# Reading an antibody interface on a gene transfer agent family protein

The starting design is an antibody Fv that lies across a small, largely helical gene transfer agent family protein, with its heavy chain making most of the contacts. The structures here are predictions, and every verdict on binding is computed from their interfaces rather than measured.

Target sequence: MDFDDQLRRYFATDDLMSVTPDVLASGIEHMRVDFGLAQDGERRFALWAMLHMFGAAPDLDVAFDNEEDRNSARNLMELLERAAPE

Starting design: VH: QVQLEQSGAEVKKPGSSVKVSCKASGPILRYYYISWVRQAPGQGLEWMGRIYSISGTANYAQKFQGRVTFTADKSTATSYMELRSLKSEDTAVYYCARSIVLSRSGAFKVWGLGTTVTVSS VL: DIVMTQSPLSLPVIPGEPASISCRSSQSLLDSNGYNYLDWYLQKPGQSPQLLIYLASTRASGVPDRFSGSGSGTDFTLTISRVEAEDVGVYYCLQNTQRLPYTFGGGTKLEIK

Folding the sequences together gives this model.
């Protein structure tokens, strides 16, 4: 599920400028619940990345049980701090 | 619908500079590009370049290289476009548009209302 | 730079009839990931451009399903199945591959007959 699909899932739009503060807060909380329940590694990482975009992601040692996933998350954070990944 | 908020219209003389602002309001997404697109009267759209919100790294279309500077202030979510050595052919509406870094698409999903810059003697 | 060529320049239509707008690129817009990096925008009179279609065929949120995009590589089409009066304006294609600069087509003005 890509980023735009996740926006539609949690906010019913791929345009967050049209989303009210209440809908935004509810969508973020929904993502946090789904992240806590996610068993699939790809889905779990995708949810973490989305939460990170909103500044709502848990610390890496809480978010991931294994070093490979933590390293992947750290690499994404470094890329995002310098320039967009593509 | 809330859009990117741009500064007001400008009337400038040839040889001067203009600085247009673009403030992102609404939901807090941290990682995005702001592109600048201009449209001369009766003409099409022309991409001028983009700036990354976090690093302030900018890419400019060759036509504008050396005359335009993009800056960003992430604390206020505001991006700026400064165009120097203005000529009459720089008379245009200047739009800012936002794309989201983690999206597969670089599409401009949100646009400002545009800032009219008129360059005349 | 990738050159984007739109046709026709002007498109008079009767409400209720279909319309098609062509966009051709000087280089392929198809990425190795299988997506075509081609957007369609509508600029209604006196307004900012608005996104209609991205990745050649994906409809943006809130865009009516009478708008559809098709094509691949260098040849792309925007189709309006039944034109409505509110659809008037200038349509632009944009290539946004990673090969900067991004470039727009010259525009197609859709008018009611």
């Amino acid at each position: 599920m890509d980023f735009d699909d996740q926006l539609r899932r949690y906010f019913a739009t791929d345009d967050l400028m049209s989303v009210t503060p209440d809908v935004l807060a509810s969508g973020i909380e929904h993502m946090r619940v789904d992240f806590g329940l996610a068993q699939d590694g790809e889905r779990r990482f995708a949810l973490w990345a989305m939460l990170h975009m909103f500044g709502a992601a848990p610390d890496l040692d809480v978010a991931f049980d294994n070093e490979e996933d933590r390293n992947s998350a750290r690499n994404l954070m470094e890329l995002l701090e310098r320039a967009a990944p593509e | 619908q809330v859009q990117l908020e741009q500064s007001g219209a400008e009337v400038k003389k040839p040889g001067s500079s203009v600085k247009v602002s673009c403030k992102a309001s609404g939901p807090i997404l941290r990682y995005y590009y702001i592109s600048w697109v201009r449209q001369a009267p009766g003409q099409g759209l022309e991409w001028m370049g983009r700036i990354y919100s976090i690093s302030g790294t900018a890419n400019y279309a060759q036509k504008f290289q050396g005359r335009v500077t993009f800056t960003a202030d992430k604390s206020t979510a505001t991006s700026y476009m400064e165009l120097r050595s203005l000529k009459s052919e720089d008379t245009a509406v200047y739009y800012c548009a936002r794309s989201i870094v983690l999206s597969r698409s670089g599409a401009f999903k949100v646009w400002g209302l545009g800032t009219t810059v008129t360059v005349s003697s | 730079d990738i050159v984007m060529t739109q046709s026709p320049l002007s498109l008079p239509v009767i409400p209720g009839e279909p319309a098609s707008i062509s966009c051709r690129s000087s280089q392929s817009l198809l990425d190795s990931n299988g997506y075509n990096y081609l957007d369609w925008y509508l600029q209604k009179p006196g307004q900012s451009p608005q996104l209609l279609i991205y990745l050649a065929s994906t409809r943006a949120s809130g865009v009516p399903d009478r708008f559809s995009g098709s094509g691949s590589g260098t040849d792309f089409t925007l189709t309006i199945s039944r034109v409505e009066a509110e659809d008037v304006g200038v349509y632009y294609c944009l290539q946004n591959t990673q090969r900067l600069p991004y470039t727009f087509g010259g525009g197609t003005k859709l008018e009611i007959k």

Numbering runs sequentially along each chain. Antibody residues are marked heavy or light, and unmarked residues belong to the target.

CDR-H1 and CDR-H3 share a hydrophobic patch formed by F3, L16, M53, F54 and L80. CDR-H2 meets the end of a helix at E81 and R82. On another side, heavy R104 and heavy K109 pair with the acidic residues D2, D4 and D14, while the light chain reaches R8, T13 and D14. Each mutant is compared with its parent, the best design up to that point.

## CDR-H3 and its CDR-H1 neighbor

What does heavy S103->L do in CDR-H3? It is predicted to weaken binding. The serine hydrogen-bonds to D4, whereas the leucine mutant cannot be placed on the target with confidence. Leucine has no hydroxyl to offer, and a greasy group is probably a poor neighbor for that carboxylate.

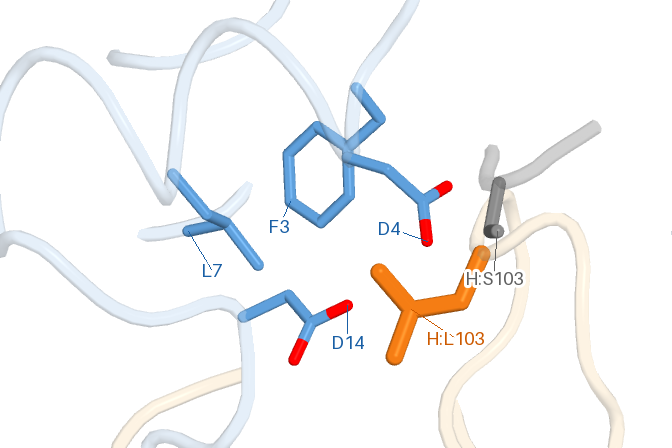
Heavy S103->L near target F3, D4, L7 and D14, with the old side chain gray, the new one orange and target residues blue. Throughout, dashed lines are the polar contacts of just the one model drawn; the description keeps to bonds found in a majority of the models.

How does heavy L102->R fare next door? The predicted effect is negative. The leucine rests against F3, M53 and L80, and with arginine the prediction settles on no reliable arrangement. Burying a charge among those nonpolar side chains would likely be costly.

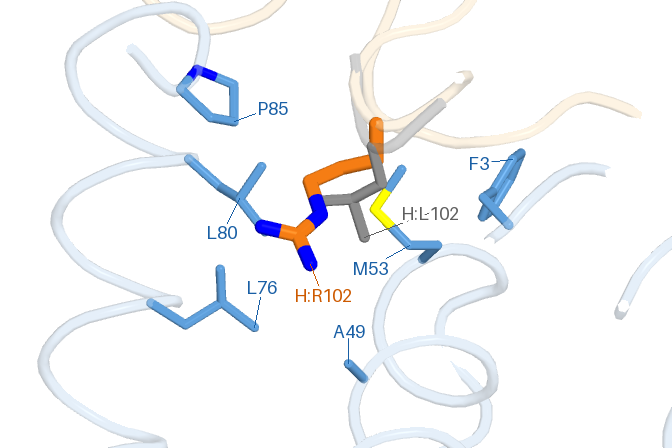
Heavy L102->R with target F3, M53 and L80.

And an aromatic ring at the same position, heavy L102->Y? This mutant is expected to be a weaker binder. Leucine's contacts with F3, M53 and L80 again give way to an uncertain pose. Tyrosine is largely hydrophobic, so its rigid bulk or its hydroxyl may be the obstacle.

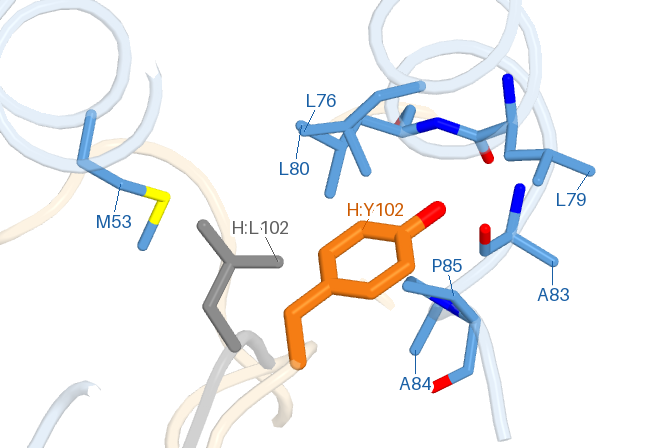
Heavy L102->Y laid onto the parent's pose, near target M53, L76, L79 and L80.

What happens with heavy Y33->F in CDR-H1? It is predicted to destabilize the complex. The tyrosine leans on A84, and the phenylalanine mutant has no dependable pose. Only a hydroxyl is removed, and it makes no apparent hydrogen bond to the target, so the contacts leave this result unexplained.

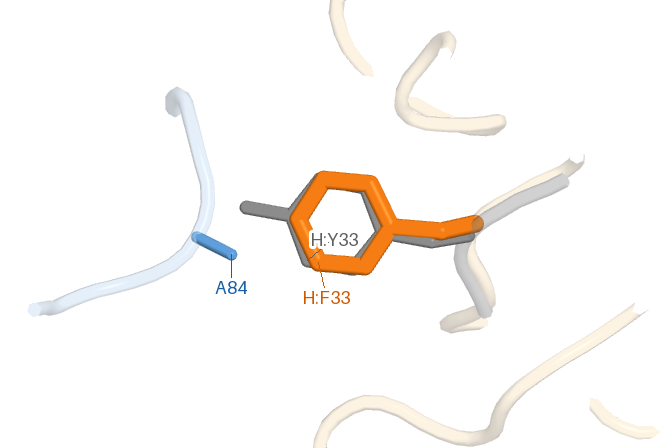
Heavy Y33->F beside target A84.

## The D14 loop and the hydrophobic patch

What comes of light A60->I in CDR-L2? It is predicted to strengthen binding, and this mutant becomes the parent. The alanine only grazes D14. Isoleucine reaches far enough to lie against D15, and light Y54, a framework residue, now packs against D14 as well. Even an acidic loop has carbon atoms to cover, and the larger side chain seems to close a gap there.

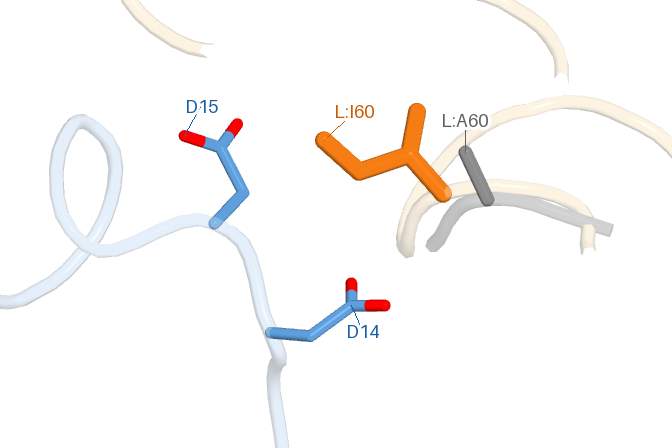
Light A60->I beside target D14 and D15.

How does the interface take heavy L29->V in CDR-H1? The mutation is expected to help, and it is carried forward. Leucine touches F3, L16, M53 and F54, while valine keeps only M53 and F54. Other residues gain, however: heavy R30 adds a hydrogen bond to the H52 backbone and a contact with G55, and heavy S103 meets F3. The shorter side chain may let the surrounding loops settle closer.

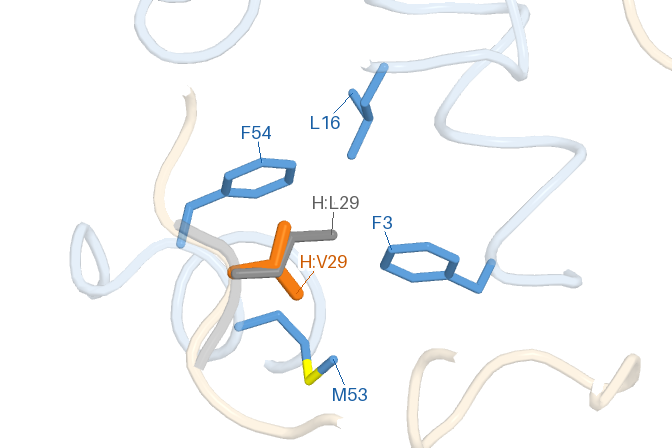
Heavy L29->V among target F3, L16, M53 and F54.

What about heavy L102->N in CDR-H3? It is expected to hurt. In this parent the leucine contacts M53 and L80, and asparagine retains only M53. The two side chains are similar in size, but a polar amide is presumably a poor match for this oily surface.

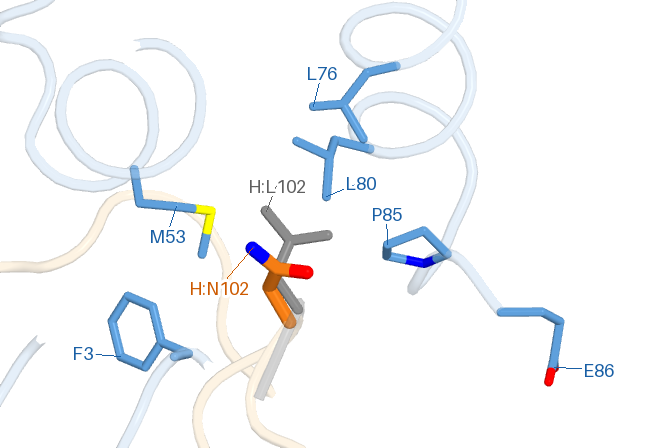
Heavy L102->N near target F3, M53 and L80.

What does light I60->A do with heavy V29 in place? It is predicted to weaken binding sharply, so the isoleucine stays. Packing against D15 gives way to a glancing touch on D14. Heavy R30 also loses G55 and heavy S103 loses F3, and new contacts from heavy Q1 to S18 and heavy V2 to M17 do not compensate. This light-chain position appears to influence how the heavy chain sits.

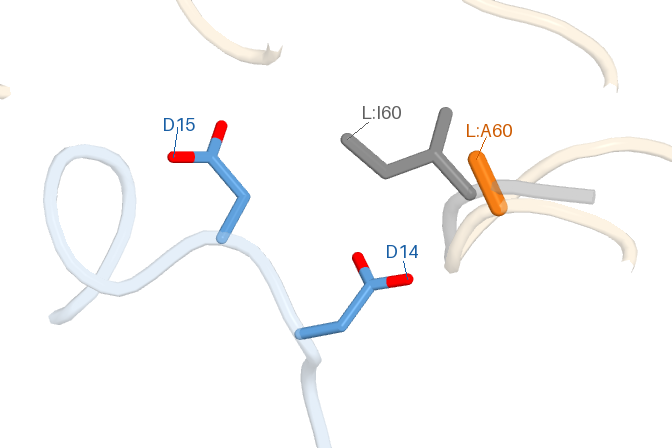
Light I60->A next to target D14 and D15.

## CDR-H2 and the helix around L80

How does a larger ring, heavy Y52->W, perform? The predicted effect is strongly negative. Tryptophan preserves the tyrosine's hydrogen bond to the L80 backbone and its packing on L80 and A83, and even adds A84. The visible loss is elsewhere, between heavy R30 and G55. The extra bulk might nudge the antibody, but these contacts do not account for so large a drop.

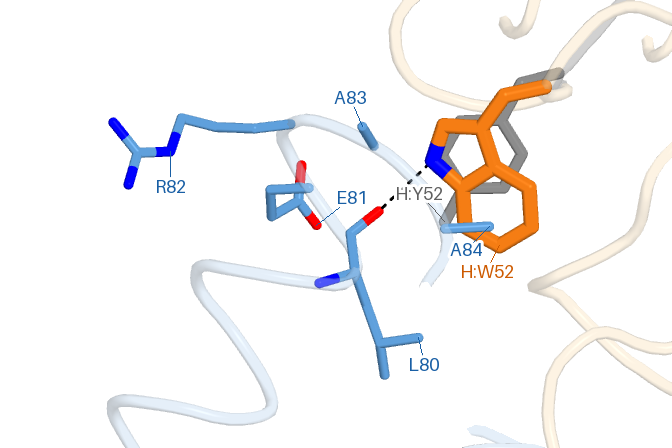
Heavy Y52->W against target L80, A83 and A84.

And heavy I54->T, further along the loop? It is predicted to stabilize the complex, giving a new parent. Both side chains rest on E81, but threonine is smaller and more polar, which plausibly suits a glutamate. The new contacts arise in CDR-H1: heavy Y31 hydrogen-bonds to E81, heavy R30 packs against H52, and heavy I28 meets F54.

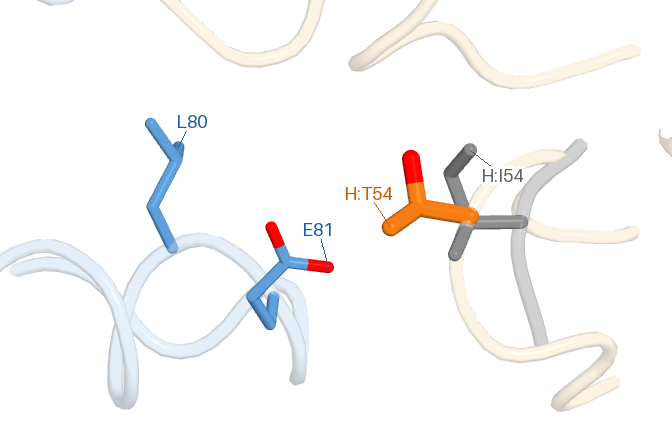
Heavy I54->T beside target L80 and E81.

## Across the heavy-chain face

What is the effect of heavy L102->V in CDR-H3? The mutant is expected to be a weaker binder. Leucine now spans F3, A49, M53 and L80, while valine reaches only F3 and M53. Taken with arginine, tyrosine and asparagine, this suggests that the site needs both leucine's nonpolar character and its length and shape.

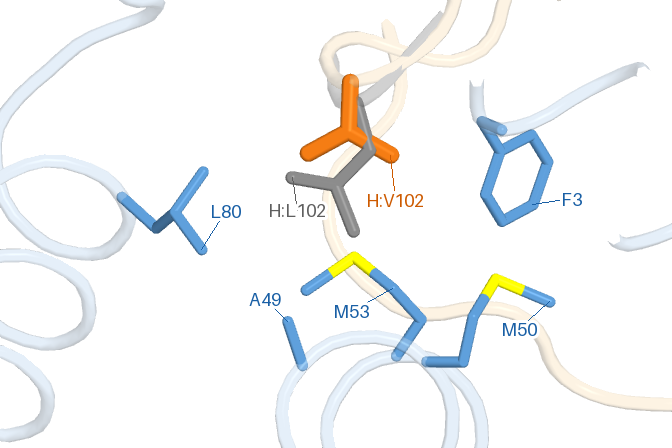
Heavy L102->V among target F3, A49, M53 and L80.

What follows from heavy P27->G in CDR-H1? It is predicted to destabilize the complex. The proline ring sits against L24 and F54, whereas glycine makes no consistent contact with the target. Besides removing nonpolar surface, the swap may loosen a loop that proline holds in shape.

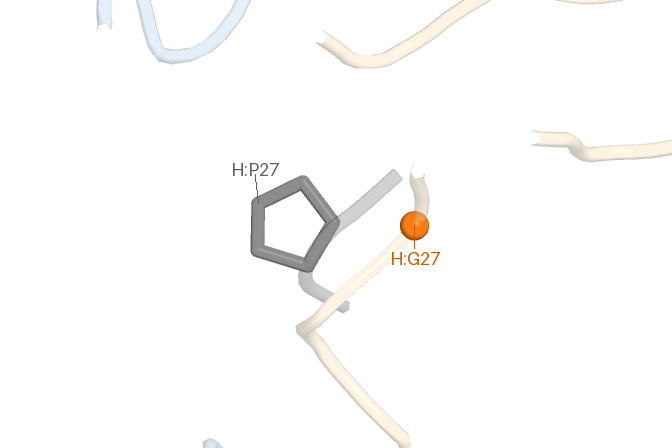
Heavy P27->G with the parent laid onto the mutant's pose, where no target residue is close enough to be drawn.

Where does heavy S55->H in CDR-H2 lead? It is expected to hurt. The serine barely brushes E81, while histidine packs on E81 and R82 and hydrogen-bonds to the backbone of both. The contact pattern looks richer and so does not explain the outcome. New hydrogen bonds have to repay the loss of bound water, and these may fall short.

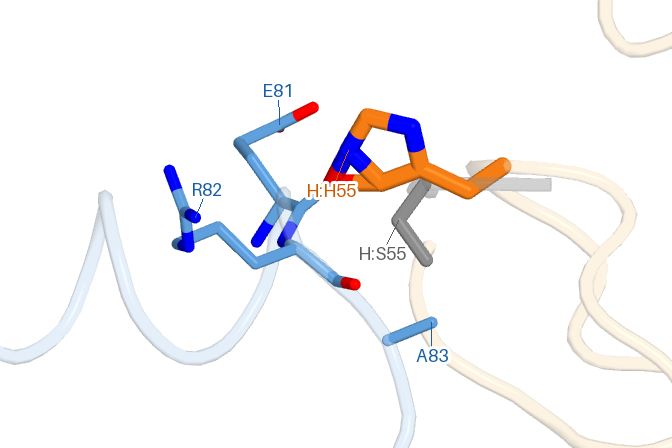
Heavy S55->H by target E81, R82 and A83.

How does heavy K109->H in CDR-H3 turn out? The mutant is expected to be a much weaker binder. Lysine forms a salt bridge with D4 and a hydrogen bond to the D14 backbone. Histidine, shorter and mostly uncharged, packs on M17 instead, and the antibody shifts.

In the new pose, heavy T54 and heavy S55 bond to the E81 backbone and heavy S103 to D15. But heavy R30 loses a hydrogen bond to H52, heavy Y31 loses its bond to E81, and heavy I100 leaves F3. The lysine's charge and reach seem to anchor the whole orientation.

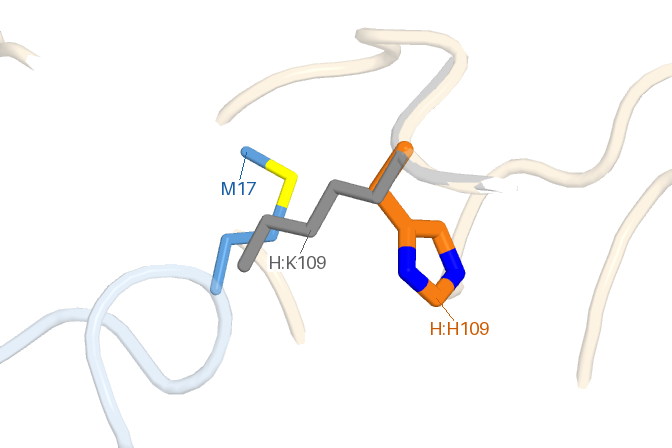
Heavy K109->H near target M17, with the parent laid onto the mutant's pose.

What does an aliphatic side chain do in CDR-H2, as in heavy Y52->I? It is predicted to weaken binding substantially. In this parent the tyrosine bonds to the L80 backbone and packs on R82 and A83, and isoleucine keeps only A83. Heavy T54 also loses E81, although heavy Y33, heavy S55 and heavy V101 find new contacts nearby. Since tryptophan keeps the hydrogen bond and also fares badly, the site probably depends on tyrosine's shape along with its hydroxyl.

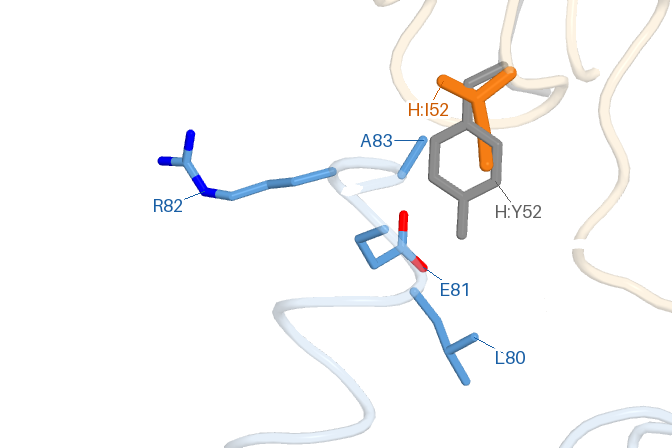
Heavy Y52->I near target L80, R82 and A83.

What about heavy Y31->N in CDR-H1? It is expected to hurt considerably. The tyrosine lies against H52, M53, L80 and E81 and hydrogen-bonds to E81. Asparagine holds on to M53 and L80 and bonds to the L80 backbone, but gives up H52 and E81. A new backbone bond from heavy Q1 to V19 does not offset the change. The broad ring likely matters because it bridges two helices.

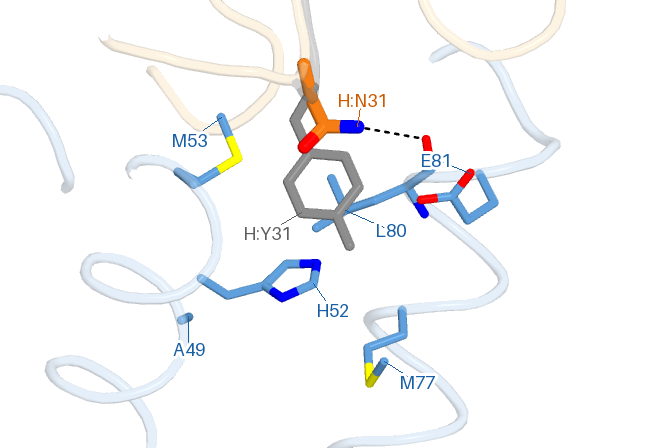
Heavy Y31->N among target H52, M53, L80 and E81.

## The resulting interface

The best design combines light A60->I, heavy L29->V and heavy I54->T. It is expected to be a much stronger binder than the starting design, and its interface is modelled with confidence.

Final design: VH: QVQLEQSGAEVKKPGSSVKVSCKASGPIVRYYYISWVRQAPGQGLEWMGRIYSTSGTANYAQKFQGRVTFTADKSTATSYMELRSLKSEDTAVYYCARSIVLSRSGAFKVWGLGTTVTVSS VL: DIVMTQSPLSLPVIPGEPASISCRSSQSLLDSNGYNYLDWYLQKPGQSPQLLIYLASTRISGVPDRFSGSGSGTDFTLTISRVEAEDVGVYYCLQNTQRLPYTFGGGTKLEIK

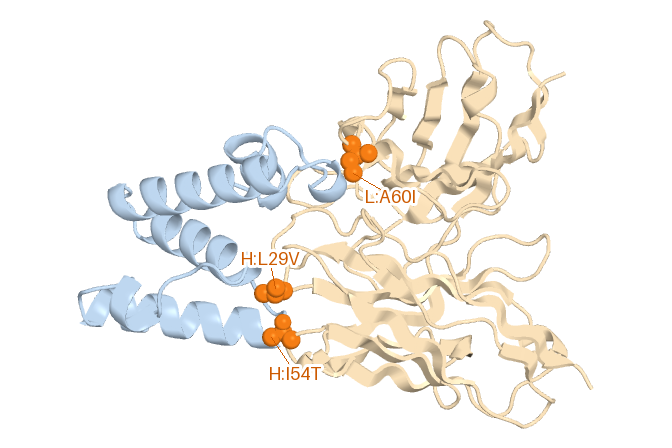
The final complex, with the target pale blue, the antibody pale orange and the side chains that differ from the start as orange spheres.

On the hydrophobic patch, the predictions favor a close fit. Heavy L102 fills the space among F3, A49, M53 and L80, and the charged, polar, aromatic and shorter replacements tried all fare worse. Heavy P27 covers L24 and F54. Valine is preferred to leucine at heavy 29, where the final model has it making a backbone hydrogen bond to M53 while heavy I28 packs on L16, M53 and F54.

Around L80 and E81, they favor tyrosines at heavy 31 and heavy 52, each combining packing with a hydrogen bond, and small polar residues at heavy 54 and heavy 55. Heavy Y33 is also worth keeping, though the reason is unclear. On the acidic side, they favor the long, positive heavy K109 and the hydroxyl of heavy S103 at D4, with light I60 lying against D15. Heavy R104 pairs with D2 and light S61 bonds to T13 and D14, but neither is tested by mutation.

The changes to avoid are removing the polar partners of D4, replacing the interface tyrosines, and adding bulk merely to gain contacts. Larger side chains at heavy 52 and heavy 55 touch more of this target, yet both are predicted to weaken binding.